# Side-chain swaps in a nanobody against a thioesterase domain

The target was a thioesterase domain-containing protein from Pseudomonadota.

Target sequence: MSERFFEAIAAGKLPPPECAKTLGLEIIAYDLDAHTVELGFDGKPEFANPIGIVQGGFLSAMLDDCMGLASATMMNVGEFAPTLALNVQFHRPAKIGKLKGFGRVTMRGKEIFHLAGELFQDDKLVATANATSLFRKIAL

Starting nanobody, numbered sequentially along the chain: QVQLQESGGGLVQPGGSLRLSCAASGSIISNFLLGWYRQPPGKQREWVATIGVFGFTRYADSVKGRFAISRDNAKNTVYLQMNDLKPEDTAVYYCNADRFDSDSWGQGTQVTVSS

A model of the two together, with the target as the first chain:
């Protein structure tokens, strides 16, 4: 029986990807039954535009991670789900500092995950997203 | 400008339940962060729960597992289901609708938990 993705993470078997290090990704909590995740992120100074606001592209990457890890609650090691569409709405500017994000699988079709995410700073809503991704197994 | 009106408060015995409602008018609240706060007697207002645009919920530690926030955008309303109520839950409960350009509060509804 294949090892579950989050079991492998808990056992220290999966090194964080470089993009997760860049974004300061921290797994705070997850729910394997509700298919949700809660993540921390760093809004680093190098992400800021000329007026000191974290650029939306970096916020979008954080939300993509939230939704991607939410899909991983339904996957084994060796399975992945590349994003097909990512739609982001920005509600409030984000400043340099910590952010908290949430991801959830809203529906799973035959091969397509439907996902939602929200991103917060200082308990205020910064951005929301929905996404679709394509379930695949690695064929090496 | 969003106008908020709470209802559903009252007197209840320890271990009882209440459901608070907050009806919004003047604007659609579907793109607001919605929340409940409370002010216990003689204390500062404190956060209880929030619910995001896509329904992600957060709770204060003191109410986790007992309270549930929900929203019904079609009715322009936010709810707080309060179960297993304790005397320390006694407070005036306020609903809040927050967006970067607007921060609106209701008038409050009294919840009293006593034996």
């Amino acid at each position: 029986m294949s090892e579950r993705f989050f079991e492998a993470i808990a056992a220290g078997k999966l090194p964080p990807p470089e993009c997760a290090k860049t974004l300061g990704l921290e797994i705070i909590a997850y729910d394997l039954d509700a298919h949700t995740v809660e993540l921390g992120f760093d809004g680093k100074p190098e992400f800021a535009n000329p007026i000191g606001i974290v650029q939306g592209g970096f916020l979008s990457a954080m939300l993509d991670d939230c939704m991607g890890l939410a899909s991983a609650t339904m996957m084994n090691v060796g399975e992945f789900a590349p994003t097909l569409a990512l739609n982001v709405q920005f509600h409030r500017p984000a400043k340099i500092g910590k952010l908290k994000g949430f991801g959830r699988v809203t529906m799973r079709g035959k091969e397509i995950f439907h996902l939602a995410g929200e991103l917060f700073q200082d308990d205020k809503l910064v951005a929301t997203a929905n996404a679709t991704s394509l379930f695949r197994k690695i064929a090496l | 400008q969003v106008q908020l009106q709470e209802s559903g408060g009252g007197l209840v015995q320890p271990g009882g339940s209440l459901r608070l409602s907050c009806a919004a008018s003047g604007s659609i609240i579907s793109n607001f962060l919605l929340g409940w706060y409370r002010q216990p007697p003689g204390k500062q207002r404190e956060w209880v729960a929030t619910i995001g645009v896509f329904g992600f919920t957060r709770y204060a530690d003191s109410v986790k597992g007992r309270f549930a926030i929900s929203r019904d955008n079609a009715k322009n309303t936010v709810y707080l289901q309060m179960n297993d109520l304790k005397p320390e839950d006694t407070a005036v409960y306020y609903c809040n609708a927050d967006r970067f350009d607007s921060d609106s509060w209701g008038q409050g509804t009294q919840v009293t938990v006593s034996s």

All structures and binding effects described here were predicted by computation, not measured.

## 1. p.Val53Leu/p.Phe54Gln/p.Phe56Tyr/p.Asp98Gln

This candidate greatly underperformed the starting design in silico and could not be placed reliably on the target. Originally, binder Phe54 and Phe56 in CDR2 lay against the target's strands, Val53 touched target Leu125, and Asp98 in CDR3 formed salt bridges with target Arg92 and Lys124. The swaps altered both the hydrophobic surface and the charge pairing, so none could be blamed alone. The starting sequence remained the working design.

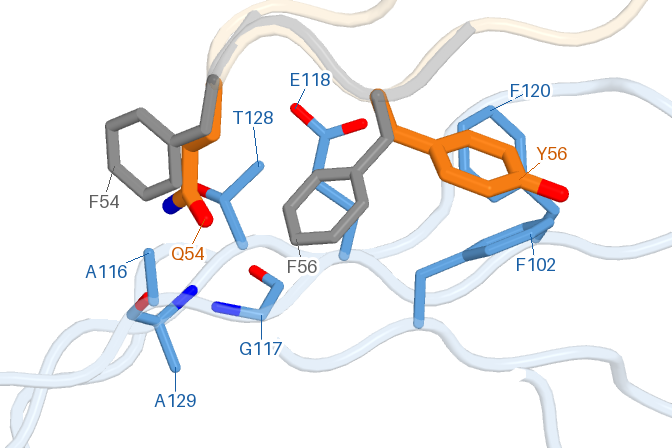
The p.Phe54Gln/p.Phe56Tyr swaps laid onto the earlier pose near target Phe102, Glu118 and Thr128, with old side chains gray, new ones orange and target residues blue. In every panel, a dashed line is a polar contact in that particular model; some don't hold up in repeat predictions, and the text doesn't count them.

## 2. p.Phe54Ser/p.Phe56Tyr/p.Arg58His/p.Arg99Glu

Predicted affinity was far lower, with no dependable bound structure. Binder Arg99 had only grazed target Arg92, whereas the three CDR2 residues had made substantial contacts. Serine offered little to replace a phenyl ring, and tyrosine added a hydroxyl needing a partner, though neither effect was isolated.

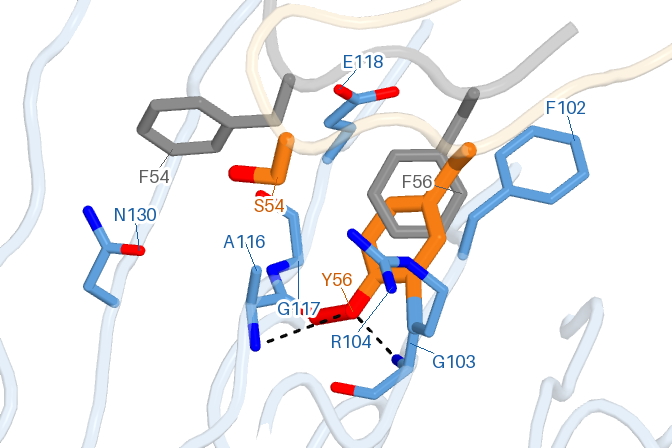
The p.Phe54Ser/p.Phe56Tyr swaps beside target Phe102, Arg104, Glu118 and Asn130.

## 3. p.Arg58Thr

The modelled interaction got weaker. Binder Arg58 had rested on target Phe102 and formed a salt bridge with Asp123, while sitting near the like-charged Lys100. Threonine kept the Phe102 contact and removed the repulsion, but no longer reached Asp123. That loss apparently outweighed the relief.

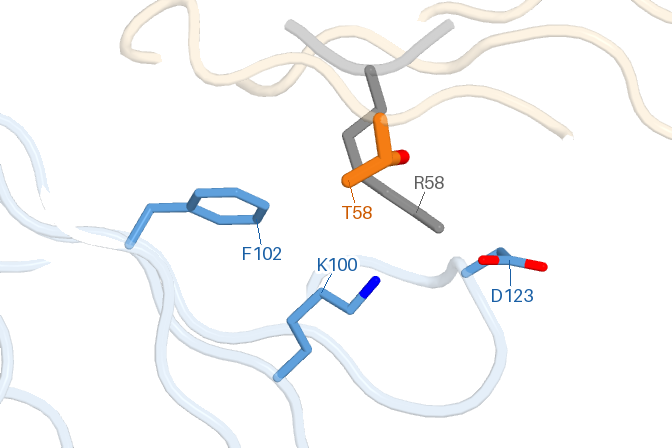
The p.Arg58Thr swap with target Lys100, Phe102 and Asp123.

## 4. p.Val53Ile/p.Arg58Met/p.Phe100Asp/p.Asp103Glu

Predicted affinity increased, and this candidate became the working design. Binder Ile53 kept valine's contacts, including a backbone hydrogen bond to target Glu118. Met58, long but uncharged, lay against target Phe102, Phe120 and Asp123 without repelling Lys100. In CDR3, Asp100 gave up phenylalanine's contact with target Arg92 and only brushed His91, while Glu103 reached target Lys124 for a new salt bridge.

Binder framework residues Tyr37 and Trp47 also engaged target Asp123, and binder Phe56 gained a backbone hydrogen bond to Glu118 while leaving Ala116. The credit belonged to the swaps as a set.

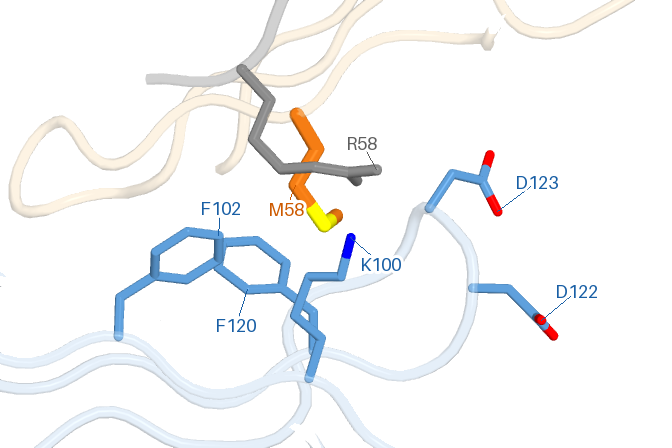
The p.Arg58Met swap with target Lys100, Phe102, Phe120 and Asp123.

## 5. p.Glu103Lys

Predicted affinity decreased sharply. Binder Glu103 had paired with target Lys124, but lysine found no stable partner, and binder Asp98 lost its own bridge to Lys124. Placing a positive charge opposite another probably unsettled this part of CDR3.

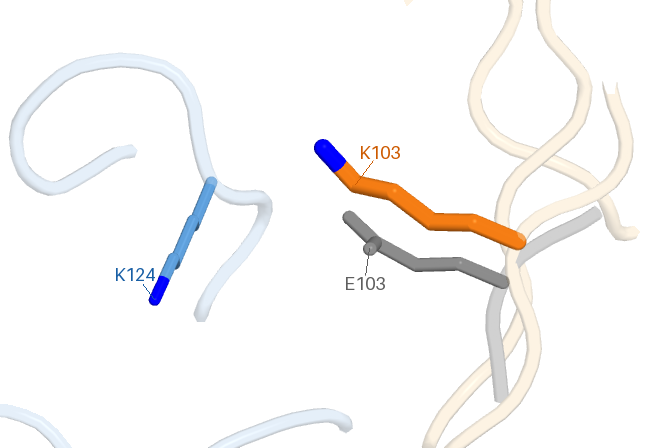
The p.Glu103Lys swap with target Lys124.

## 6. p.Phe56His

This swap was predicted to weaken binding greatly, and the complex became uncertain. Binder Phe56 had covered target Phe102, Gly103, Arg104, Gly117 and Glu118. Glycines leave a strand's backbone exposed, offering a flat surface for a ring. Histidine was presumably too small and polar to cover it as well.

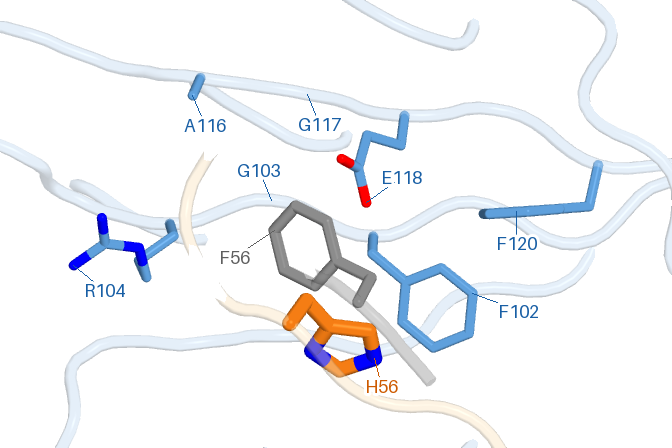
The p.Phe56His swap with target Phe102, Gly103, Arg104, Gly117 and Glu118.

## 7. p.Asp101Gly

The modelled interaction got much stronger, and the swap was carried forward. Binder Asp101 had formed a salt bridge with target Arg92, whereas glycine only skimmed His91 and Arg92. However, binder Glu103 now paired with Arg92 as well as Lys124, and binder Tyr37 gained a hydrogen bond to Lys124. Glycine may have given an acid-crowded CDR3 the room and flexibility to arrange its remaining charges better.

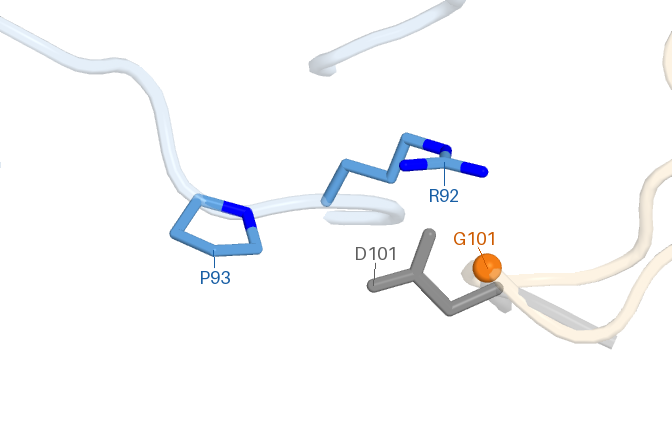
The p.Asp101Gly swap with target Arg92 and Pro93.

## 8. p.Phe54Pro

This candidate fell far below the working design in silico, with no trustworthy pose. Binder Phe54 had touched target Ala116, Glu118, Thr128 and Asn130, while its backbone hydrogen-bonded to Arg104 and Glu118. Proline lacks both the aromatic ring and a backbone NH, and it restricts loop shape, so it likely compromised both kinds of contact.

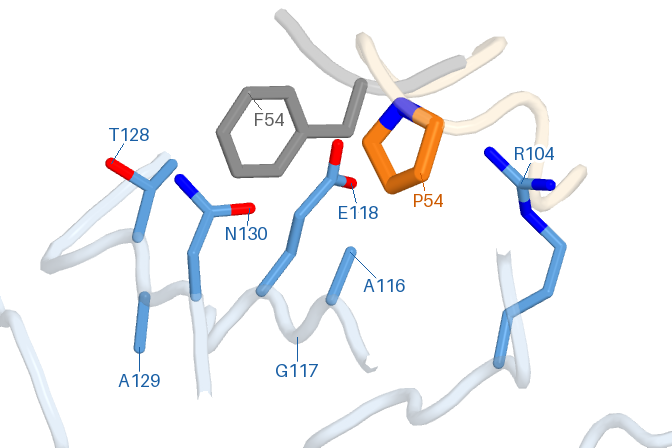
The p.Phe54Pro swap with target Arg104, Ala116, Glu118, Thr128 and Asn130.

## 9. p.Phe56Ser/p.Met58Phe/p.Asp98Tyr/p.Glu103Asp

Predicted affinity dropped steeply, and the binder's placement was unresolved. The swaps removed the ring at binder position 56 and stiffened the side chain facing target Phe102 and Phe120. They also neutralized or shortened the acids paired with target Arg92 and Lys124. Any of these could have contributed.

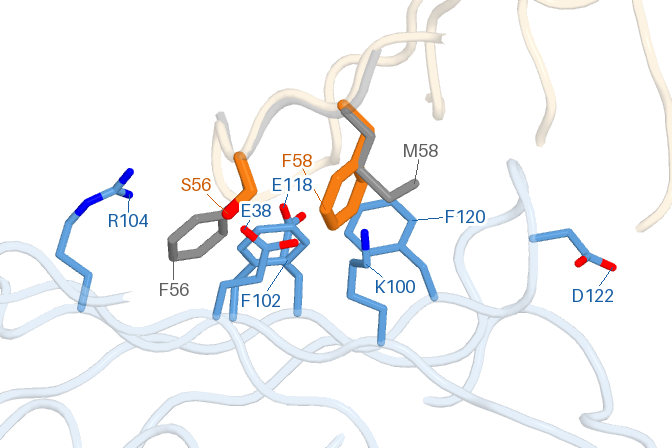
The p.Phe56Ser/p.Met58Phe swaps laid onto the earlier pose near target Phe102, Arg104, Glu118 and Phe120.

## 10. p.Asp98Asn

The modelled interaction became much weaker, and no convincing complex emerged. Binder Asp98 had bridged to target Arg92 and Lys124. Because asparagine is nearly the same size but neutral, the result pointed to a need for the negative charge itself.

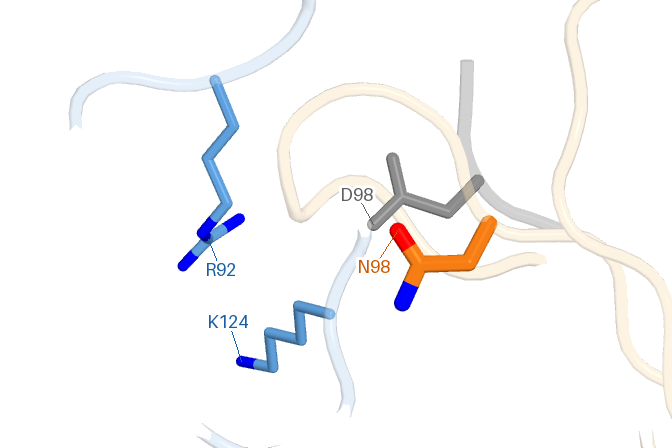
The p.Asp98Asn swap with target Arg92 and Lys124.

## 11. p.Thr50Gly/p.Phe54Trp/p.Thr57Ser/p.Asn96Ser

This combination was predicted to weaken binding greatly. Binder Trp54 kept the backbone hydrogen bonds and most of phenylalanine's packing, losing target Asn130. Binder Gly50 shed faint contacts with target Phe120 and Asp123, and Ser96 one with Lys124, while Ser57 still brushed Phe102. These modest differences did not explain so large a drop.

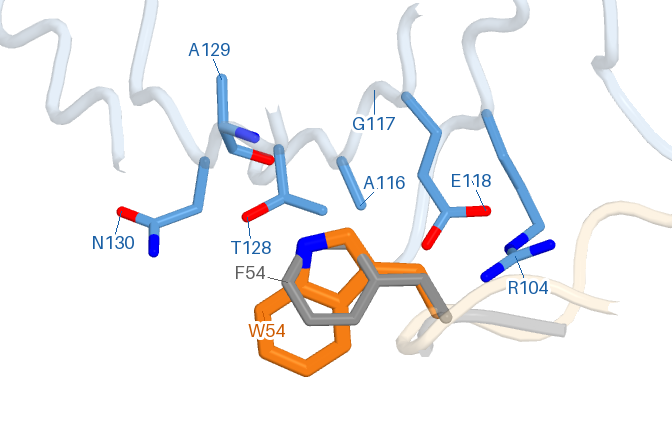
The p.Phe54Trp swap with target Arg104, Glu118, Thr128 and Asn130.

## 12. p.Phe56Ile

Predicted affinity was much lower, and the pose could not be established. Isoleucine kept binder position 56 hydrophobic but replaced a flat ring with a branched chain. Together with the histidine result, this suggested that the surface around target Gly103 and Gly117 needed a side chain both flat and nonpolar.

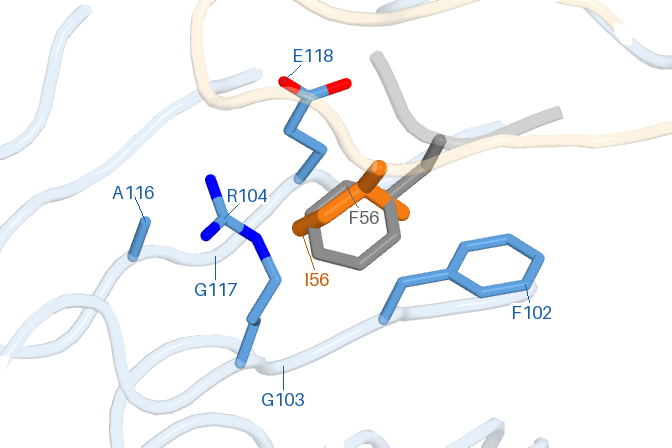
The p.Phe56Ile swap with target Phe102, Gly103, Gly117 and Glu118.

## 13. p.Leu33Ala

This candidate outperformed the working design in silico and replaced it. In CDR1, binder Leu33 had touched target Lys124 and Leu125, and alanine retained only Leu125. Binder Thr50 now settled against target Phe120 and hydrogen-bonded to the Asp123 backbone, so trimming the leucine may have allowed a closer fit. The gain came despite binder Phe54 leaving target Ala116 and binder Lys64 approaching the like-charged target Lys100.

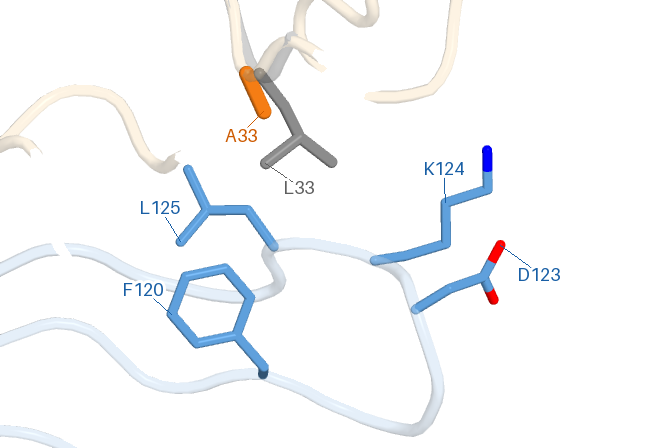
The p.Leu33Ala swap with target Phe120, Asp123, Lys124 and Leu125.

## 14. p.Phe54Pro

In the updated working design, this swap made predicted affinity far lower. Binder Pro54 only grazed target Arg104 and Glu118, losing phenylalanine's backbone hydrogen bonds and packing. Binder Thr50, Ile53 and Phe56 also lost contact with target Phe120, Thr128 and Gly117, respectively. A new backbone bond from binder Gly55 to target Glu118 and a Phe56 contact with target Thr36 evidently did not compensate.

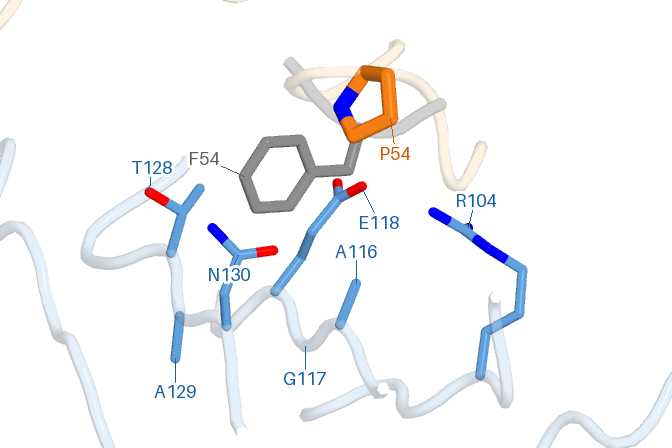
The p.Phe54Pro swap with target Arg104, Glu118, Thr128 and Asn130.

## 15. p.Gly55Leu

Predicted affinity was essentially unchanged, and the working design kept glycine. Either residue at binder position 55 made only glancing contact with target Arg104 and Glu118. The leucine probably pointed away from the interface.

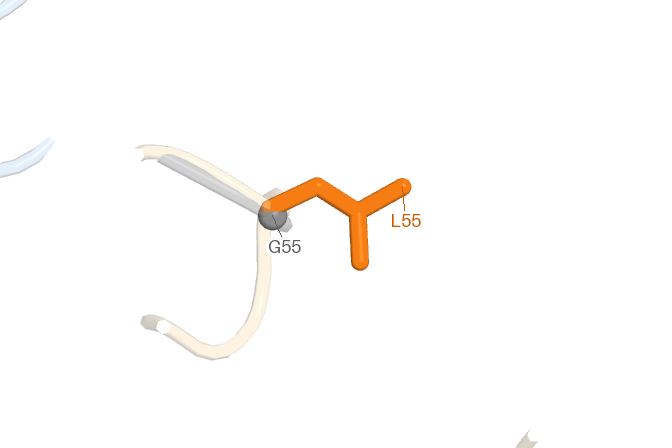
The p.Gly55Leu swap, with no target residue near enough to be drawn.

## 16. p.Gly101Tyr

Predicted affinity decreased. Binder Tyr101 reached target Pro93, and binder Phe54 regained target Ala116. However, binder Asp100 lost its hydrogen bond and packing with target His91, and binder Glu103 lost its bridge to Arg92. As with aspartate here, a side chain seemed to hinder neighbouring CDR3 residues more than it helped.

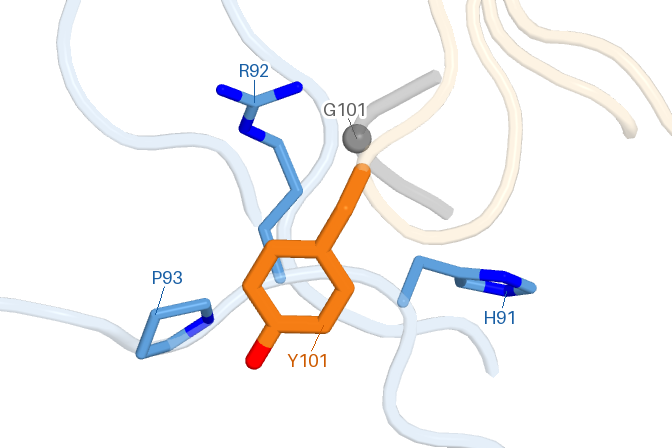
The p.Gly101Tyr swap with target His91, Arg92 and Pro93.

## The final design and the target's preferences

Candidate 13 was the best overall, carrying p.Leu33Ala/p.Val53Ile/p.Arg58Met/p.Phe100Asp/p.Asp101Gly/p.Asp103Glu. Its predicted affinity was far higher than the starting design's, and its interface was modelled with confidence.

Final sequence: QVQLQESGGGLVQPGGSLRLSCAASGSIISNFALGWYRQPPGKQREWVATIGIFGFTMYADSVKGRFAISRDNAKNTVYLQMNDLKPEDTAVYYCNADRDGSESWGQGTQVTVSS

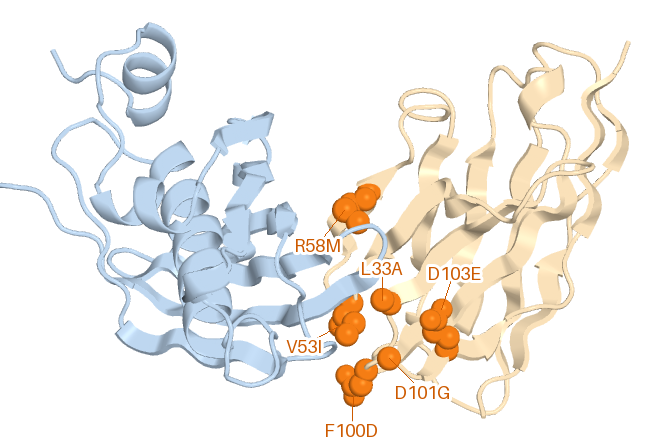
The whole final complex, with the target pale blue, the binder pale orange and side chains that differ from the start as orange spheres.

Against the target's strands, the predictions favored phenylalanine at binder positions 54 and 56, with the backbone of Ile53, Phe54 and Phe56 hydrogen-bonded to target Glu118. At binder position 58, a long side chain reaching target Phe102 and Asp123 appeared suitable, although methionine was never tested alone. Binder Tyr37, Trp47 and Thr50 completed the contacts around Asp123.

Opposite target Arg92 and Lys124, the predictions favored acids at binder positions 98 and 103, with Asp100 beside target His91. Small residues did best at binder positions 33 and 101, while position 55 tolerated leucine. The changes to avoid in the binder were proline at 54, histidine or isoleucine at 56, threonine at 58, a neutral residue at 98, bulk at 101 and a positive charge at 103.